# A nanobody against a CBMX2 domain

The target is a carbohydrate binding protein with a CBMX2 domain, from *Dielma fastidiosa*; the sequence may cover just one domain.

Target sequence: MTFVVAEGNVSAIKNHTATVNPANYTIENGTISFTVEYLETLSVGEKNLTVITDKGNVPLKIIVVDTE

Starting nanobody: QVQLVESGGGSVQAGGSLRLSCAASGSISRGLSLGWFRQAPGKEREGVAALDQDDGSPYYANSVKGRFTVSLDNAKNTVYLQMNSLKPEDTALYYCAAVRLVVTRRGFILTVDYWGQGTQVTVSA

The predicted pose of the binder on its target:
């Protein structure tokens, strides 16, 4: 799953106060790509992550839908 | 930028049907899919259904499986949500959205690039 950051260089991603392990994503040309393995750890519902950049924090919403 | 316009909302009695439409203007072919969301008063917005732009596969939240059908009319650049066997708990503001989609073992995950304005669906007993 990808998310595009318009400006700035990403230094971290936070889930609330917890730092997302960098092994769970890659960053290329302002594009964040999460692993499917990480995404499968997320509970159902709306997740509000914060992308920390040198130009400010960017909110990132992930909506997890359970089909089972 | 793409613009999304929902229509087809309204009031129906329980057991009834509605078909929502989402007309997309502009280019949506940048690897984006279309999804349907809903938000009932006092609740979080939740994903309802999505259509994968890559292979055309539909995905549904467990709460709507067997009752709702998502489809695409490529000629009209329009996505539909056919809602059958409606229940009062389906009452919500329904949103079309341009989304990025990932399929997981237990479901699917969406991030939203663009929201529509929403169309109200009210199901009375």
């Amino acid at each position: 799953m990808t998310f595009v950051v318009a400006e700035g260089n990403v230094s971290a991603i936070k889930n609330h106060t917890a730092t997302v392990n960098p092994a769970n994503y890659t960053i290329e040309n302002g594009t964040i790509s999460f692993t499917v393995e990480y995404l499968e750890t997320l509970s159902v519902g709306e997740k509000n992550l914060t992308v920390i950049t040198d130009k400010g924090n960017v909110p990132l919403k992930i909506i997890v839908v359970d089909t089972e | 930028q793409v613009q999304l316009v929902e229509s087809g909302g309204g009031s129906v009695q329980a057991g009834g049907s509605l078909r929502l439409s989402c007309a997309a203007s502009g280019s949506i072919s940048r690897g984006l899919s279309l999804g349907w969301f809903r938000q009932a008063p006092g609740k979080e917005r939740e994903g309802v259904a999505a259509l994968d732009q890559d292979d055309g596969s539909p995905y549904y939240a467990n709460s709507v499986k067997g009752r709702f059908t998502v489809s695409l009319d490529n000629a009209k650049n329009t996505v539909y949500l056919q809602m059958n066997s409606l229940k009062p708990e389906d009452t919500a503001l329904y949103y079309c959205a341009a989304v990025r989609l990932v399929v997981t073992r237990r479901g699917f995950i969406l991030t939203v690039d663009y929201w529509g304005q929403g169309t109200q669906v009210t199901v009375s007993a």

Residues are numbered sequentially along each chain, not by an antibody scheme. All structures and effects described here are computed, not measured.

The binder's CDR3 loop lies along a target strand, with F108 and L110 forming backbone hydrogen bonds to the target's V65 and I63. The binder's V102, I109 and T111 lean on a nonpolar patch including the target's M1, L39 and I62. From the binder's framework, F37 touches the target's I63, while N62 and K65 hold its tail around T67.

## CDR3 and the target's helix and termini

Round 1 makes the binder edits V103P and R105P. V103 has no lasting target contact, while R105 rests on the target's E40 and hydrogen-bonds to it through the backbone. Does predicted binding increase, decrease or stay unchanged?

It decreases, and the binder can no longer be placed reliably. Proline lacks a backbone NH and restricts loop shape, so either edit could be responsible.

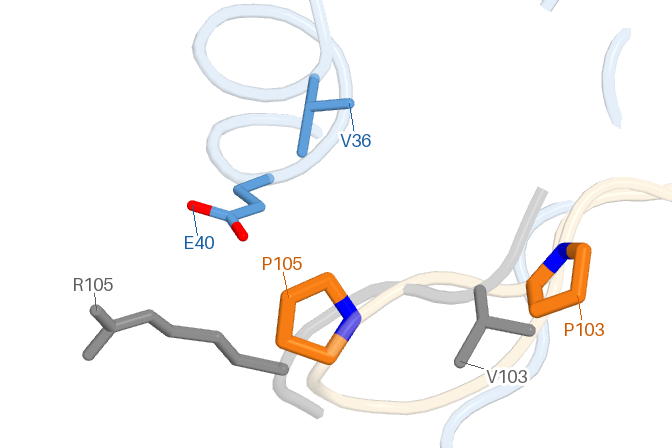
R105P and V103P near the target's V36 and E40, with old side chains gray, new ones orange and target residues blue. The close-ups each come from a single predicted structure, whose polar contacts are dashed; the discussion ignores those that don't recur across predictions.

The binder's R100 only grazes the target's M1 and T2. What does R100E do to the modelled interaction?

It loosens it, leaving the binding geometry uncertain. Reversing the charge may be unfavorable near an acidic target, though such faint contacts explain little.

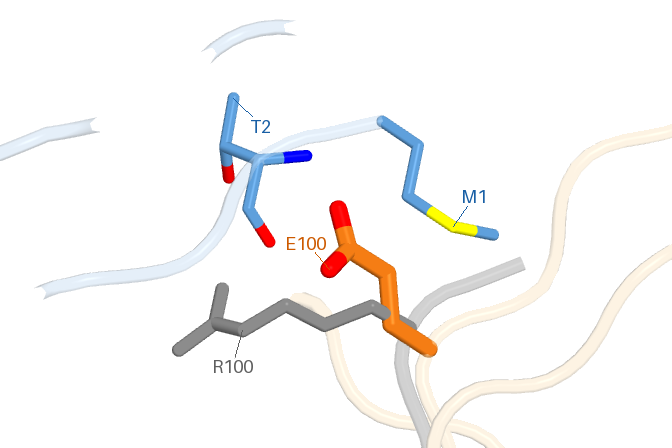
R100E beside the target's M1 and T2.

R100L puts a nonpolar side chain at the same lightly touching position. Is the binder expected to be stickier?

No, likely less sticky, again without a dependable placement. Since both glutamate and leucine lose ground, arginine itself may contribute, through its charge or by supporting the loop.

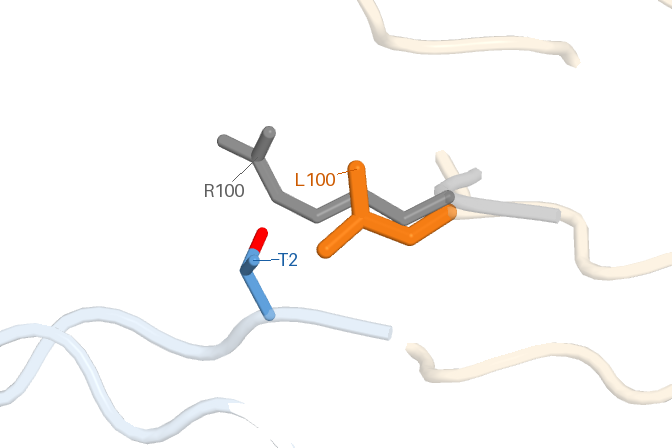
R100L beside the target's T2.

Round 4 pairs V103A with R106I. The binder's V103 makes no regular contact, whereas R106 forms backbone hydrogen bonds with the target's T67 and lies against E68. Is this variant predicted to be the better binder?

No, predicted worse, with no trustworthy structure. Losing a positive charge beside the acidic tail is a plausible cause, but V103A may also matter.

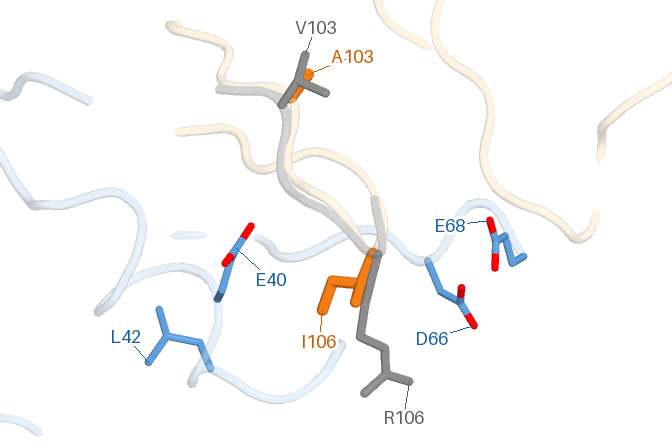
R106I and V103A with the target's E40, L42, D66 and E68.

Round 5 combines V102L and G107R. The binder's V102 touches the target's M1 and L39, and G107 just brushes V65 and T67. Do these edits reduce predicted affinity?

No, they raise it, and both carry forward into the best design so far. R107 hydrogen-bonds to the target's backbone at E40 and L42, lies against V64 and forms a salt bridge with D66. L102 touches M1, and the binder's W115 reaches the target's I63, although R105 loses its bond to E40. Arginine's reach probably helps, but neither edit is tested alone.

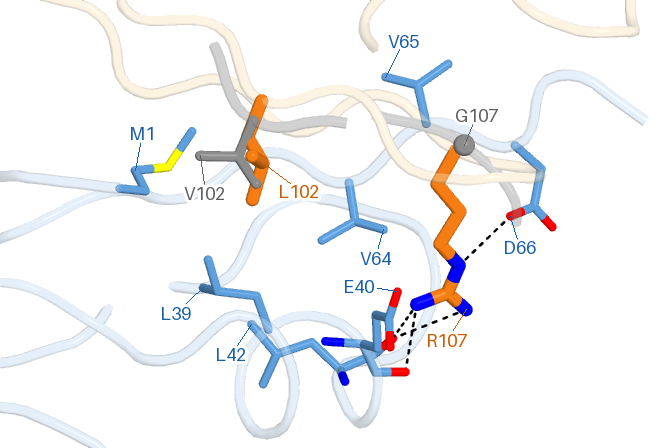
G107R and V102L among the target's M1, L39, E40, L42, V64 and D66.

## The paired strand and its nonpolar patch

The binder's T111 sits against the target's M1 and I62. Is predicted binding impaired by T111L?

Not at all; it is enhanced, and the edit is kept. L111 adds the target's F3, F34 and L60 to those contacts, suggesting that leucine fills a hydrophobic pocket that the smaller, polar threonine cannot. The binder's V112 gains a backbone bond with the target's K61, which W115 now also touches. The gain comes despite losing the L102 contact with M1 and the R107 salt bridge.

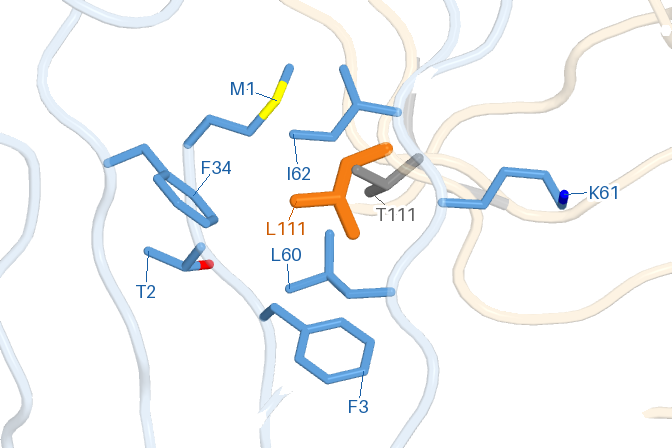
T111L among the target's M1, F3, F34, L60 and I62.

Round 7 makes T104L and L110T. The binder's T104 rests on the target's E40, and L110 pairs backbones with I63. Does computed binding rise, fall or hold steady?

It rises, and both edits join the best design so far. L104 still touches E40, while T110 keeps the pairing and adds a hydrogen bond to the I63 backbone. The binder's E44 and R107 also gain bonds to the target's E46 and T67, respectively. Threonine suits strands and may steady this one, though the credit could belong to either edit.

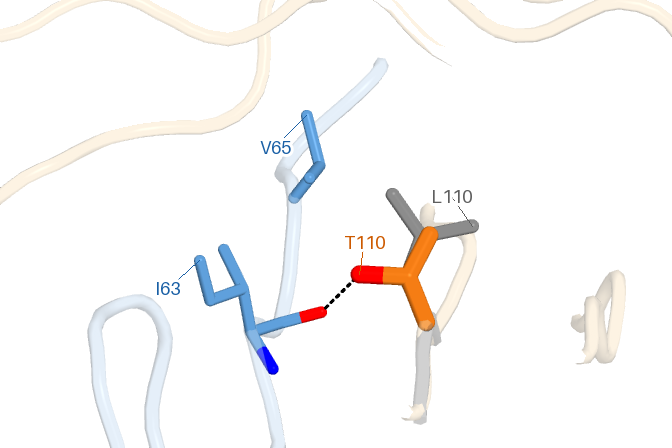
L110T beside the target's I63 and V65.

The binder's I109 nestles among the target's M1, L39 and V64. What does I109F do to the predicted interaction?

It weakens it. F109 touches the same residues, but neighboring contacts shift: the binder's L104 meets the target's V36, and R107 meets V65 while losing its bond to T67. The ring may be too bulky to fit without nudging the loop.

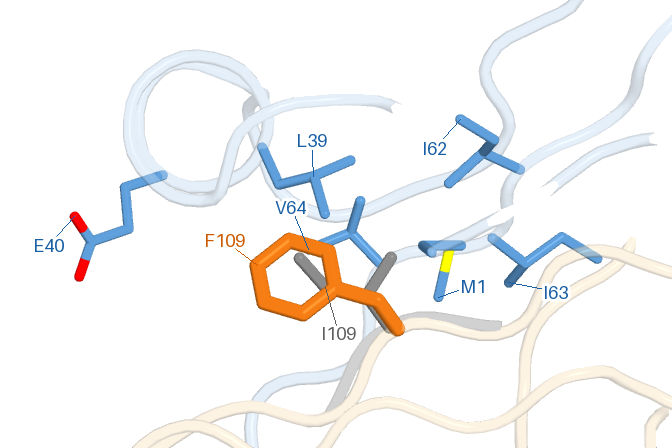
I109F among the target's M1, L39 and V64.

Round 9 tries I109R with V112H. I109 occupies that same nonpolar site, and the binder's V112 pairs backbones with the target's K61. Is the result likely to be stickier?

No, likely far less sticky, and no convincing complex emerges. Burying a charge among nonpolar side chains is probably costly, though the histidine's share is unknown.

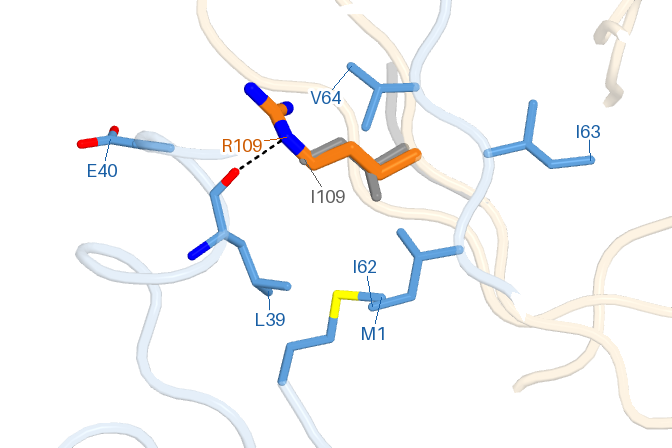
I109R near the target's M1, L39, I62 and V64.

Round 10 combines L102I and F108H. The binder's L102 now touches the target's L39, while F108 pairs backbones with V65 and covers V65 and T67. Is this predicted to be the better binder?

No, predicted much worse, with its position on the target unresolved. Histidine may cover V65 poorly, or isoleucine's branching may distort the loop; the two effects cannot be separated.

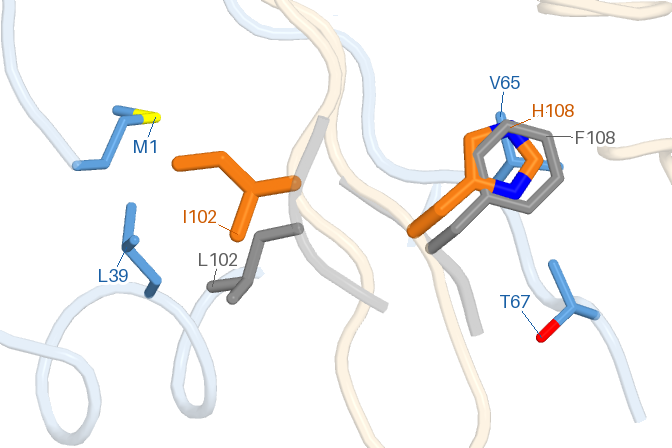
F108H and L102I with the target's M1, L39, V65 and T67.

## CDR3 and the neighboring target strands

The binder's D113 has no persistent contact with the target. Does D113H lower the expected affinity?

No, it raises it, and the edit enters the best design so far. H113 hydrogen-bonds to the target's T2 backbone and lies against F3, while the binder's R100 gives up a bond to that backbone. Histidine appears to offer both a hydrogen-bonding group and a ring for F3, and it removes a negative charge.

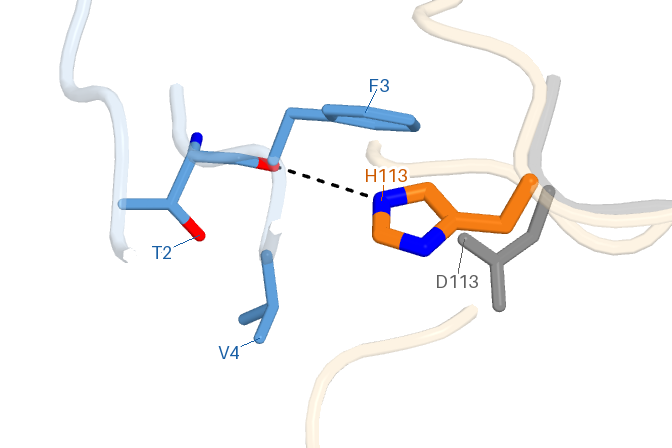
D113H beside the target's T2, F3 and V4.

Round 12 makes V112F and H113D. The binder's V112 pairs with the target's K61, and H113 engages T2 and F3. Is modelled binding impaired?

Yes, it is. F112 keeps the pairing and adds contact with K61 and I63, while D113 touches F3 but lacks the T2 bond. In the framework, the binder's E44 leaves the target's E46, and R45 approaches the like-charged K61. Undoing the previous gain probably hurts, although phenylalanine may contribute.

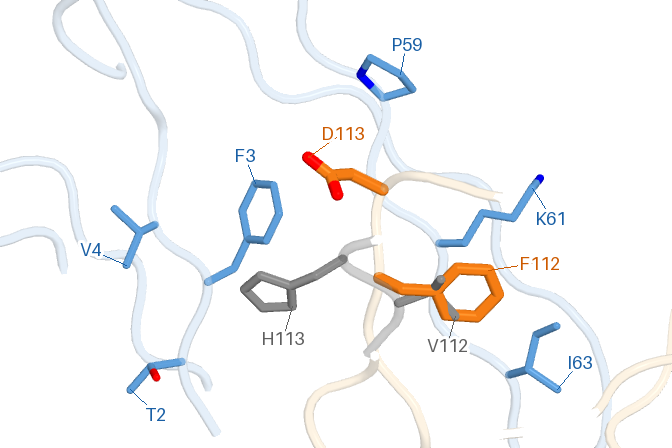
V112F and H113D with the target's T2, F3, K61 and I63.

Round 13 pairs F108G with T110N. The binder's F108 covers the target's V65 and T67, and T110 hydrogen-bonds to the I63 backbone. Does predicted binding increase, decrease or stay the same?

It decreases. Both positions keep their hydrogen bonds, but glycine cannot cover V65 and T67, which the binder's Y59 now touches. The binder's I109 also loses the target's V64, and H113 loses F3. Backbone pairing alone seems insufficient, and either replacement could make the strand less stable.

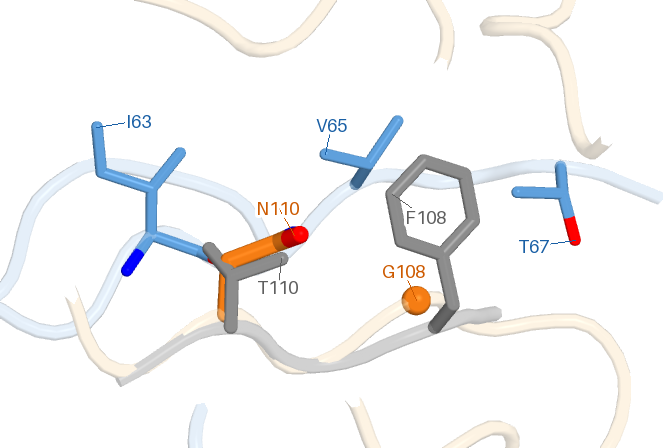
F108G and T110N along the target's I63, V65 and T67.

The binder's L101 makes only glancing contact with the target's M1. What does L101Y do to the computed interaction?

It loosens it greatly, and the binder has no reliable placement. The sparse contacts do not explain this; leucine may help support the loop's shape.

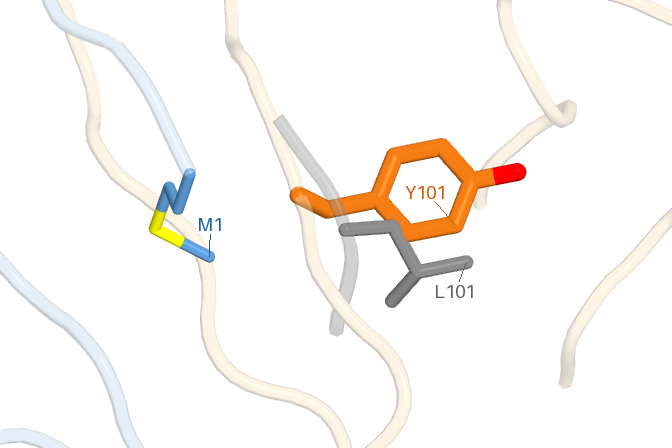
L101Y near the target's M1.

The binder's V112 holds the target's K61 through its backbone. Is V112I likely to make the binder stickier?

No, likely about unchanged, so valine stays. I112 retains the bond and adds contact with the target's K61 and I63. As with phenylalanine here, touching more of this surface brings no evident benefit.

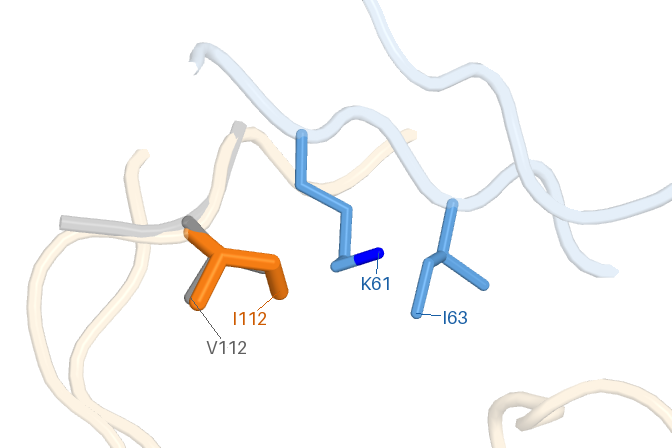
V112I beside the target's K61 and I63.

Round 16 makes R105L and L111F. The binder's R105 now only skims the target's T67, while L111 sits among M1, F3, F34 and L60. Is this variant predicted to bind better?

No, predicted worse. L105 makes no lasting contact. F111 additionally reaches the target's T2, L39 and I62, but the binder's I109 loses M1. The ring may crowd the pocket, or the lost positive charge may matter.

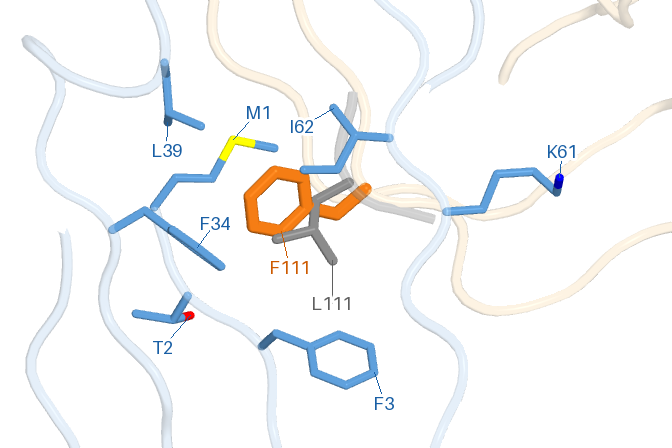
L111F among the target's M1, F3, F34, L39 and I62.

## The whole interface

The best design overall comes from round 11 and carries V102L, T104L, G107R, L110T, T111L and D113H. It is predicted to bind far better than the start, with a confidently modelled interface.

Final nanobody: QVQLVESGGGSVQAGGSLRLSCAASGSISRGLSLGWFRQAPGKEREGVAALDQDDGSPYYANSVKGRFTVSLDNAKNTVYLQMNSLKPEDTALYYCAAVRLLVLRRRFITLVHYWGQGTQVTVSA

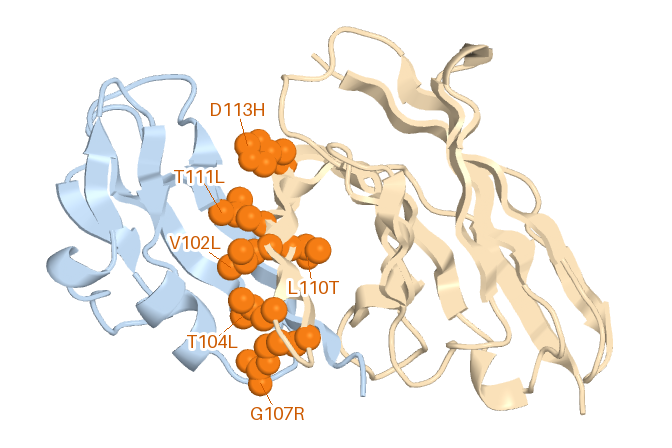
The final complex, with the target pale blue, the binder pale orange and side chains that differ from the start as orange spheres.

The predictions favor a CDR3 that pairs with the target's backbone at K61, I63, V65 and T67 through binder positions 112, 110, 108 and 106. They favor medium aliphatic side chains facing the nonpolar patch: isoleucine at 109 and leucine at 111. Histidine at 113 suits the target's T2 and F3, and R100 and L101 are worth keeping despite their sparse contacts. With less certainty, because the evidence comes from paired edits, they favor arginine at 106 and 107, phenylalanine at 108, threonine at 110 and leucine at 102 and 104.

They disfavor a ring at 109 or 101 and glutamate or leucine at 100. Paired edits also caution against prolines at 103 and 105, a charge at 109 and a ring at 111. Extra contacts alone, as at 112, do not ensure stronger predicted binding.